# Mutating a nanobody against Dicer

The target is the dsRNA-binding fold domain of Dicer from *Schizosaccharomyces pombe*.

Target sequence: AVSLLYNFCNTLSRDVYTRYYPTFTAQPCLSGWYCFEVELPKACKVPAAQGSPAKSIRKAKQNAAFIMCLDLIRMGLIDKHLKPLDFRRKIA

Starting nanobody, numbered sequentially along the chain: QLQLVESGGGLVQAGGSMRLSCAASGSIRNYPMGWHRQAPGKQRELVAAILGNGGGYDDSVKGRFTISRDNTKNTVYLQMNSLKVEDTAVYYCARDNSDYPGGDYWGQGTQVTVSS

All structures and binding changes here are computed predictions, not experimental observations.

## Design 1: A49I + D104E

What does A49I + D104E do to predicted affinity? It reduces it. Binder position 49 in CDR2 gains a branched hydrophobic side chain, and the acid at 104 in CDR3 grows longer. Neither this design nor the starting one can be placed reliably on the target, so contacts offer no explanation. The starting sequence remains the baseline.

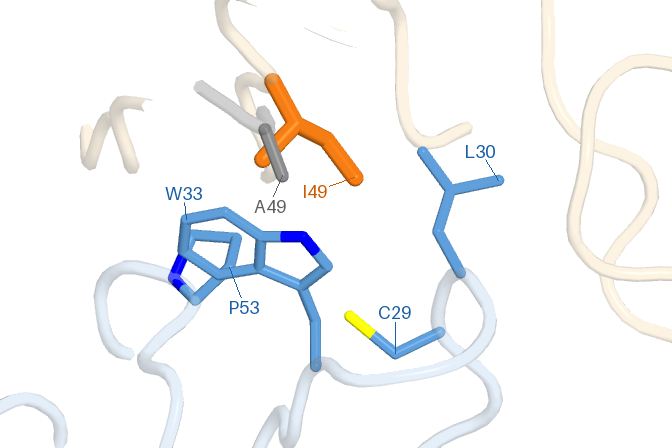
A49I beside target Cys29, Leu30, Trp33 and Pro53, with the old side chain gray, the new one orange and target residues blue. These views use one predicted model apiece and draw its polar contacts as dashes; the text follows the consensus of the predictions, so the two can differ.

## Design 2: G54N + D96A

Is G54N + D96A predicted to bind better than the baseline? Yes, far better, and a well-defined complex emerges. In CDR2, binder Asn54 hydrogen-bonds to the backbone of target Gln50 and rests against Ser52. In CDR3, binder Ala96 grazes target Cys29 and Leu30.

An amide suits an exposed strand backbone, and removing a charge beside nonpolar residues may also help, though the two effects cannot be separated here. Both mutations carry forward.

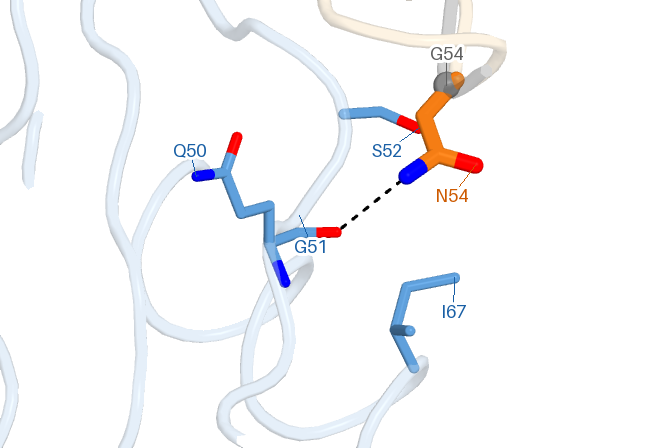
G54N beside target Gln50, Gly51, Ser52 and Ile67.

## Design 3: L51Y + N54G + A96D

Would L51Y + N54G + A96D tighten or loosen the modelled grip? Loosen it. Binder Tyr51 in CDR2 keeps leucine's contacts with target Cys35, Gln50 and Pro53 and adds Gln27. However, binder position 54 loses its hydrogen bond to target Gln50, and Asp96 puts a charge against target Leu30. These reversions may outweigh the gains, which include a backbone hydrogen bond from binder Gly52 to target Gln50. The baseline stays.

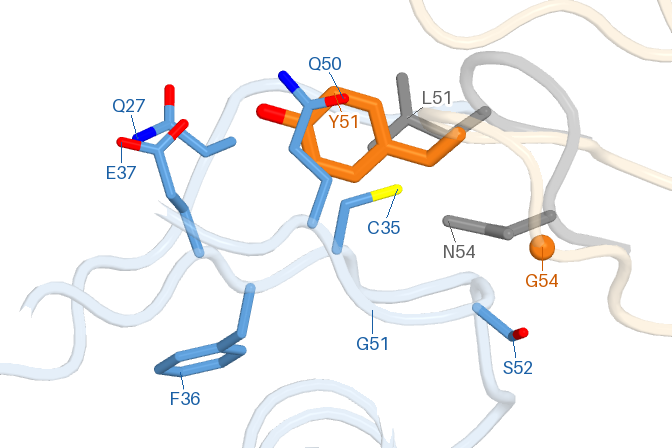
L51Y + N54G near target Gln27, Cys35, Gln50 and Ser52.

## Design 4: P32A + L51F

How does P32A + L51F affect predicted affinity? It raises it. Binder Ala32 in CDR1 sits against target Cys29, as proline does. Binder Phe51 retains target Cys35, Gln50 and Pro53 and reaches Gln27, while binder Asn54 gains target Ile67 and Ala96 settles against target Cys29.

A flat aromatic ring plausibly covers this patch better than leucine, although P32A may contribute too. Both mutations join the baseline.

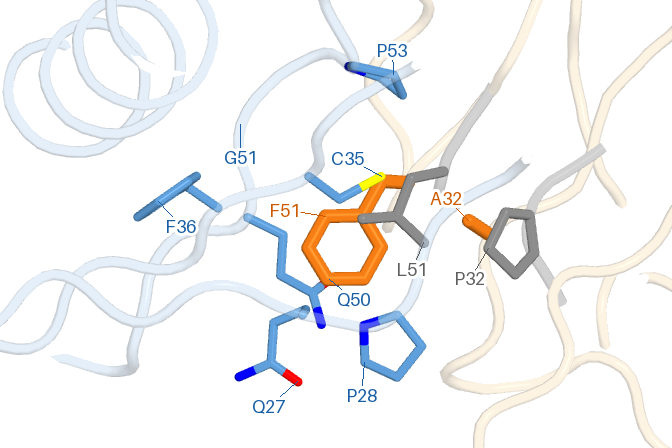
P32A + L51F near target Gln27, Pro28, Cys35, Gln50 and Pro53.

## Design 5: A49F + F51W

Does A49F + F51W make a better predicted binder? No, a far worse one, with no dependable placement on the target. In the baseline, binder Ala49 fits against target Trp33 and Pro53, and Phe51 also touches that proline. Enlarging both side chains may overcrowd the area. Neither mutation is kept.

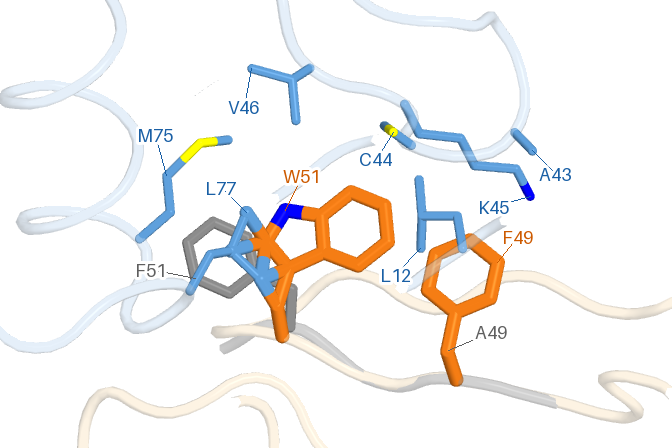
A49F + F51W, with the old binder overlaid on the new pose, near target Leu12, Cys44, Val46 and Met75.

## Design 6: N97S + S98D + D104P

Would N97S + S98D + D104P strengthen or weaken the computed hold? Strengthen it. Binder Ser97 and Asp98 only brush target Pro28, a lighter contact than before at position 98. Binder Pro104 gives up aspartate's hydrogen bonds to target Ser31 but stays against Leu30, which now also meets binder His36 and Ala94.

More snug, less charged surroundings for that leucine may repay the lost bonds, though no single mutation can take the credit. All three carry forward.

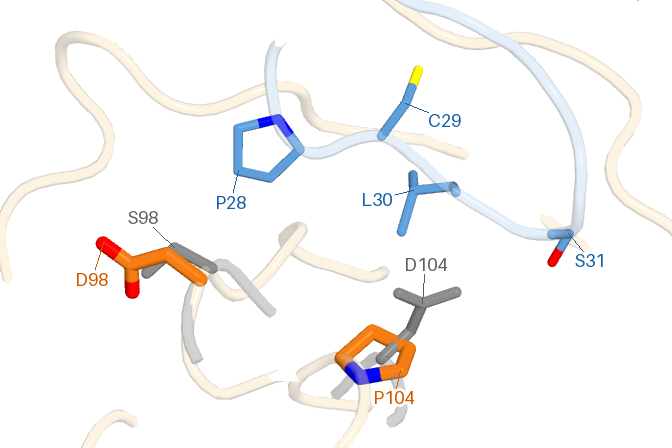
S98D + D104P beside target Pro28, Cys29, Leu30 and Ser31.

## Design 7: A32P + F51L + N54G

What happens to predicted affinity with A32P + F51L + N54G? It falls sharply, and the binding geometry becomes uncertain. The binder regains a rigid proline in CDR1 while losing both the ring that spans target Gln27 and Pro53 and the amide that bonds to Gln50. Removing those CDR2 supports together may be too much. The baseline stands.

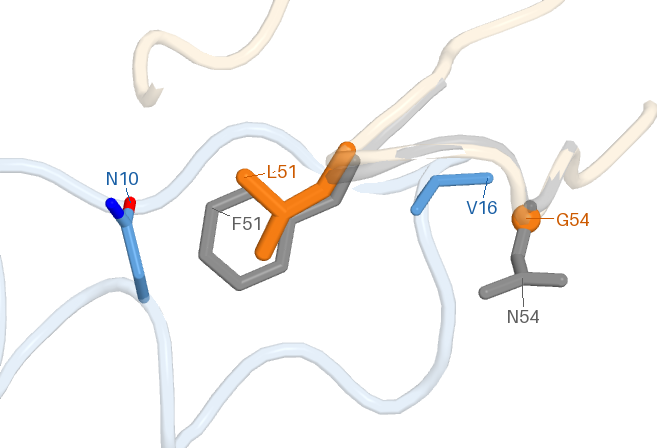
F51L + N54G, with the old binder overlaid on the new pose, near target Asn10 and Val16.

## Design 8: A32W + F51Y + G55S

Should we expect A32W + F51Y + G55S to bind better than the baseline? No, it is predicted to bind far worse and is dropped. Without a trustworthy complex, explanations are tentative. Tryptophan may not fit where binder Ala32 meets target Cys29, tyrosine adds a hydroxyl to accommodate, and serine may disturb the loop where binder Gly55 hydrogen-bonds to target Ser52.

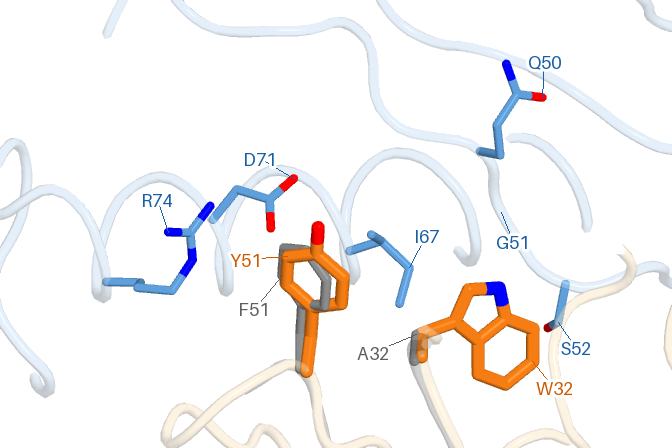
A32W + F51Y, with the old binder overlaid on the new pose, near target Gln50, Ser52, Ile67 and Arg74.

## Design 9: D99Y + Y100L

Would D99Y + Y100L tighten or loosen the predicted grip? Probably neither. These binder CDR3 positions make no lasting contact with the target before or after, which may be why changes in charge and size matter so little. The baseline is unchanged.

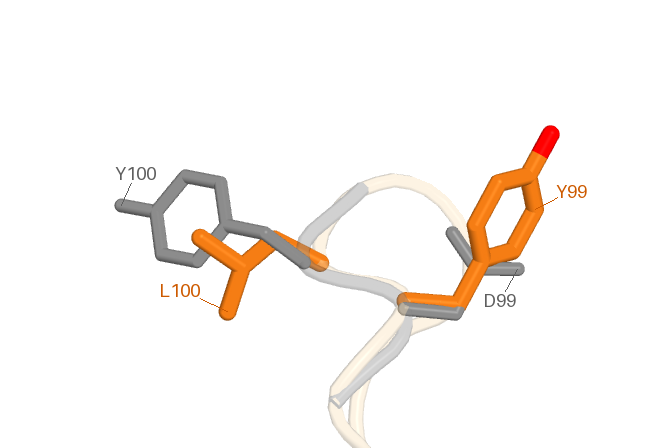
D99Y + Y100L, with no target residue close enough to draw.

## Design 10: M33W + F51W + G52H

Where does M33W + F51W + G52H take computed affinity? Slightly down, so the baseline stays. Binder Trp33, like methionine, only skims target Leu30. Binder Trp51 keeps phenylalanine's partners and adds target Glu37, while His52 leans on target Gln50.

Meanwhile, binder His36 and Ala94 lose their packing against target Leu30, and Ala96 against target Pro28. The added bulk seems to trade contact in one area for contact in another.

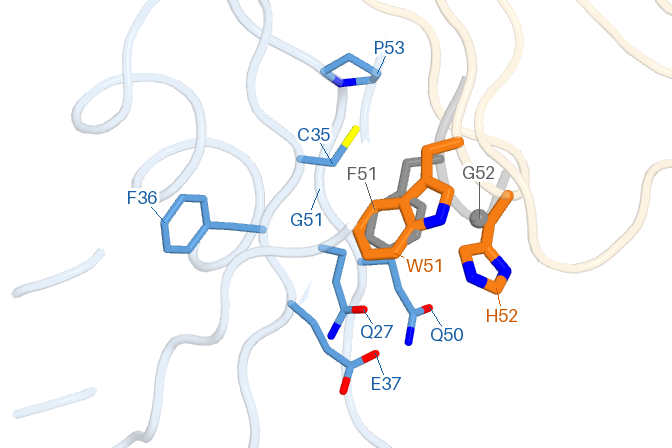
F51W + G52H near target Gln27, Cys35, Phe36, Glu37 and Gln50.

## Design 11: F51H + N54Q + G55N

Is F51H + N54Q + G55N a better binder in the model? No, it is far worse and is set aside. Binder His51, smaller and more polar than phenylalanine, loses target Gln27, Phe36 and Pro53. The longer Gln54 hydrogen-bonds to target Ser52 instead of the Gln50 backbone, while binder Asn55 preserves its backbone bond. Binder Ala94 and Ala96 also lose their packing on target Leu30, suggesting a poorer fit across both loops.

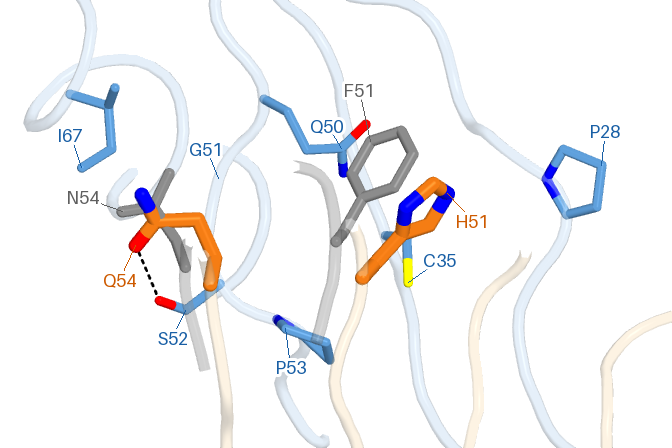
F51H + N54Q near target Cys35, Gln50, Ser52, Pro53 and Ile67.

## Design 12: G55H + Y57G

Does G55H + Y57G firm up or relax the modelled hold? It relaxes it greatly, and neither mutation is kept. Binder His55 retains the backbone bond to target Ser52, and position 57 still grazes target Trp33. The losses lie elsewhere: binder His36 and Leu46 ease off target Leu30, and Ala49 off target Trp33. Moving a flexible glycine to another position may change how CDR2 sits.

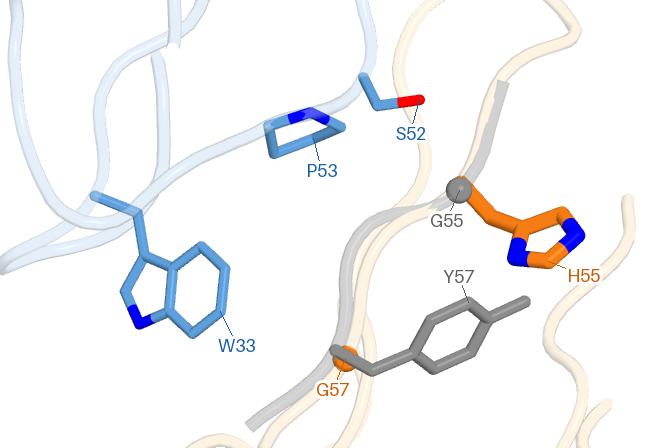
G55H + Y57G beside target Trp33, Ser52 and Pro53.

## Design 13: N54G + D98Y

What does N54G + D98Y do to expected affinity? It leaves it about the same, so the baseline holds. The binder loses the hydrogen bonds from Asn54 to target Gln50 and from Gly55 to target Ser52. In exchange, binder Tyr98 bonds to target Gln27 and lies against Pro28, while binder Asn30 and Gly52 bond to target Gln50. Asparagine at 54 therefore looks replaceable when other contacts compensate.

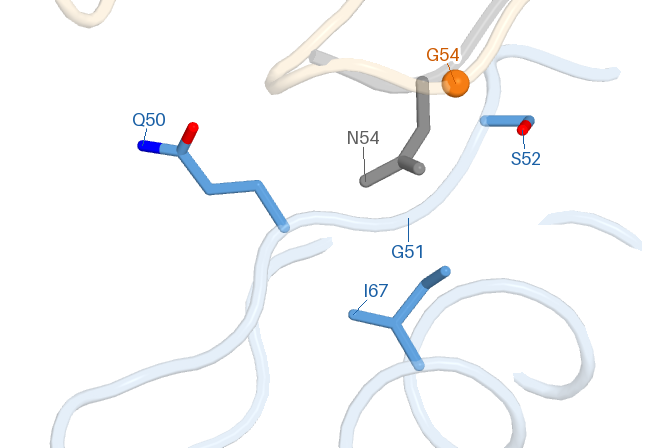
N54G beside target Gln50, Gly51, Ser52 and Ile67.

## Design 14: G55H + R95W

Does G55H + R95W beat the baseline in predicted binding? No, it falls far short, yields no reliable complex and is discarded. In the baseline, binder Gly55 bonds to target Ser52, and Arg95 has only a glancing contact with target Leu30. Bulky rings could distort either loop, but the contacts do not settle the cause.

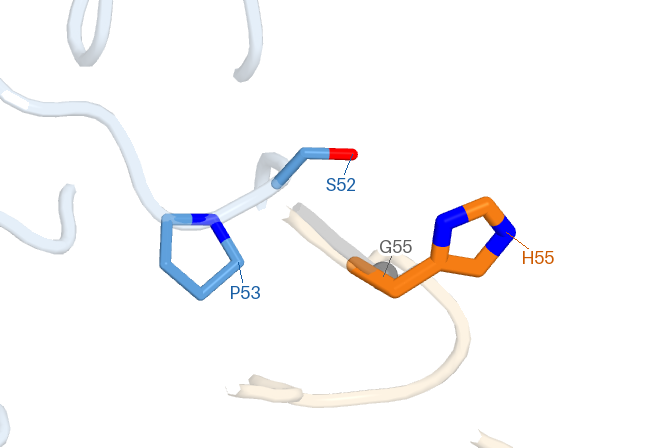
G55H beside target Ser52 and Pro53.

## Design 15: F51P + D58Q + D98I

Would F51P + D58Q + D98I tighten or loosen the computed grip? Loosen it greatly, leaving the binder's placement unresolved. Proline removes the broad ring of binder Phe51 and constrains the backbone, and neutral glutamine cannot reproduce the salt bridge from binder Asp58 to target Lys55. Either could matter more than replacing binder Asp98, which hardly reaches target Pro28. None carries forward.

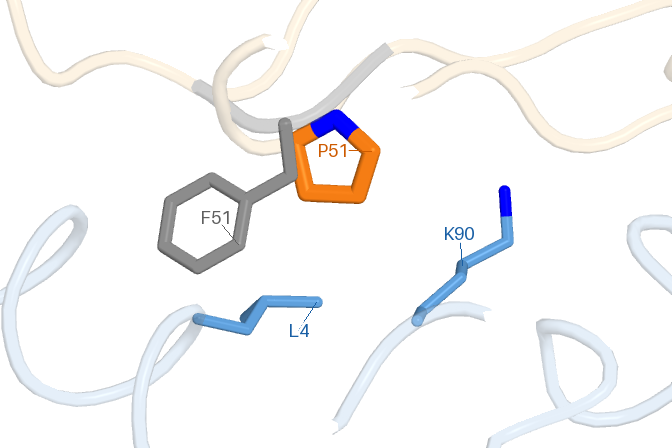
F51P, with the old binder overlaid on the new pose, near target Leu4 and Lys90.

## Design 16: I50F + Y57V

How does predicted affinity respond to I50F + Y57V? It drops steeply, and the baseline stays. Before and after, binder positions 50 and 57 only brush target Pro53 and Trp33, respectively. Binder Phe51 loses target Phe36, but the contacts hardly explain so large a drop. The original side chains may help support CDR2 itself.

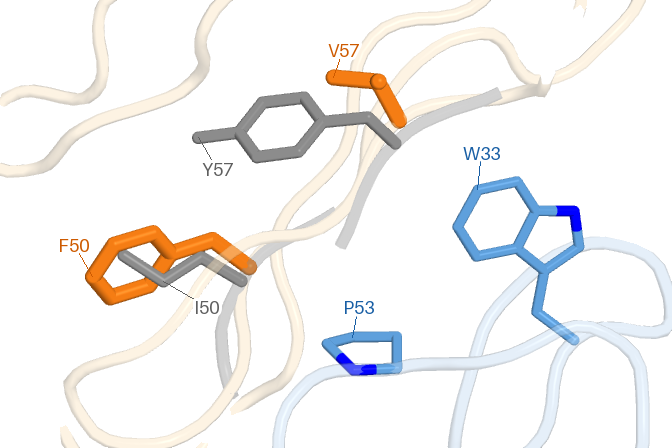
I50F + Y57V beside target Trp33 and Pro53.

## Design 17: G55F + G56Y

Is G55F + G56Y expected to improve on the baseline? No, its predicted binding is far worse. Binder Phe55 keeps the backbone bond to target Ser52, and Tyr56 settles against target Trp33. Yet binder Ala49 loses its packing on target Trp33 and Pro53, and Phe51 loses target Phe36. The new rings may displace their neighbors, and neither is kept.

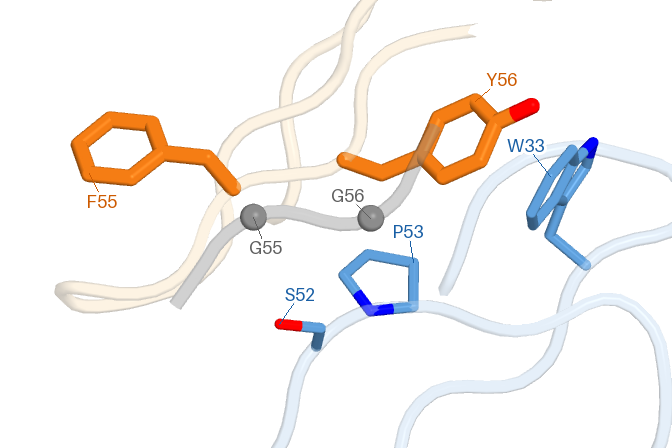
G55F + G56Y beside target Trp33, Ser52 and Pro53.

## What this target wants from a binder

The best overall is design 6, which carries P32A + L51F + G54N + D96A + N97S + S98D + D104P. It is predicted to bind far better than the start, through a confidently modelled interface.

Final sequence: QLQLVESGGGLVQAGGSMRLSCAASGSIRNYAMGWHRQAPGKQRELVAAIFGNNGGYDDSVKGRFTISRDNTKNTVYLQMNSLKVEDTAVYYCARASDDYPGGPYWGQGTQVTVSS

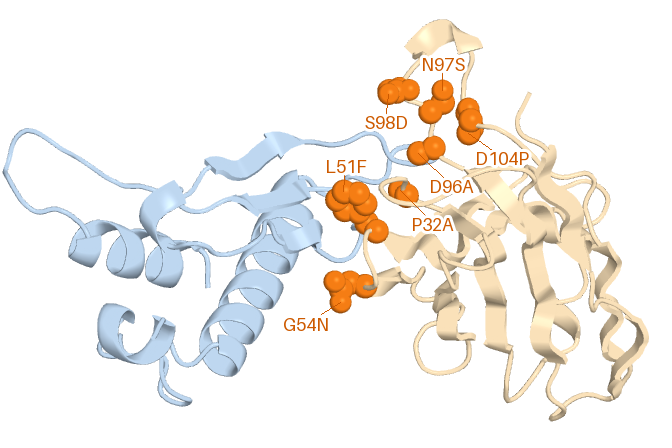
The final complex, with the target pale blue, the binder pale orange and side chains that differ from the start as orange spheres.

The predictions favor compact, nonpolar side chains around target Pro28, Cys29 and Leu30, supplied by binder Ala32, Ala94, Ala96 and Pro104. The binder's framework helps: His36 and Leu46 both meet target Leu30, and His36 hydrogen-bonds to target Ser31.

In CDR2, they favor phenylalanine at 51, spread across target Gln27, Cys35, Phe36, Gln50 and Pro53, with a small alanine at 49 against target Trp33 and Pro53. Polar contacts complete the interface: binder Asn54 bonds to the target's Gln50 backbone, Gly55 bonds to target Ser52, and the acidic Asp58 pairs with target Lys55. Other hydrogen bonds can apparently stand in for that of Asn54.

The predictions argue against crowding binder position 49, loosening the packing around target Leu30, or replacing binder Gly55 or Tyr57. Every design that changes either of those last two fares far worse, although always alongside another mutation. Overall, they favor a close fit in both loops over bulk that adds a contact at a neighbor's expense.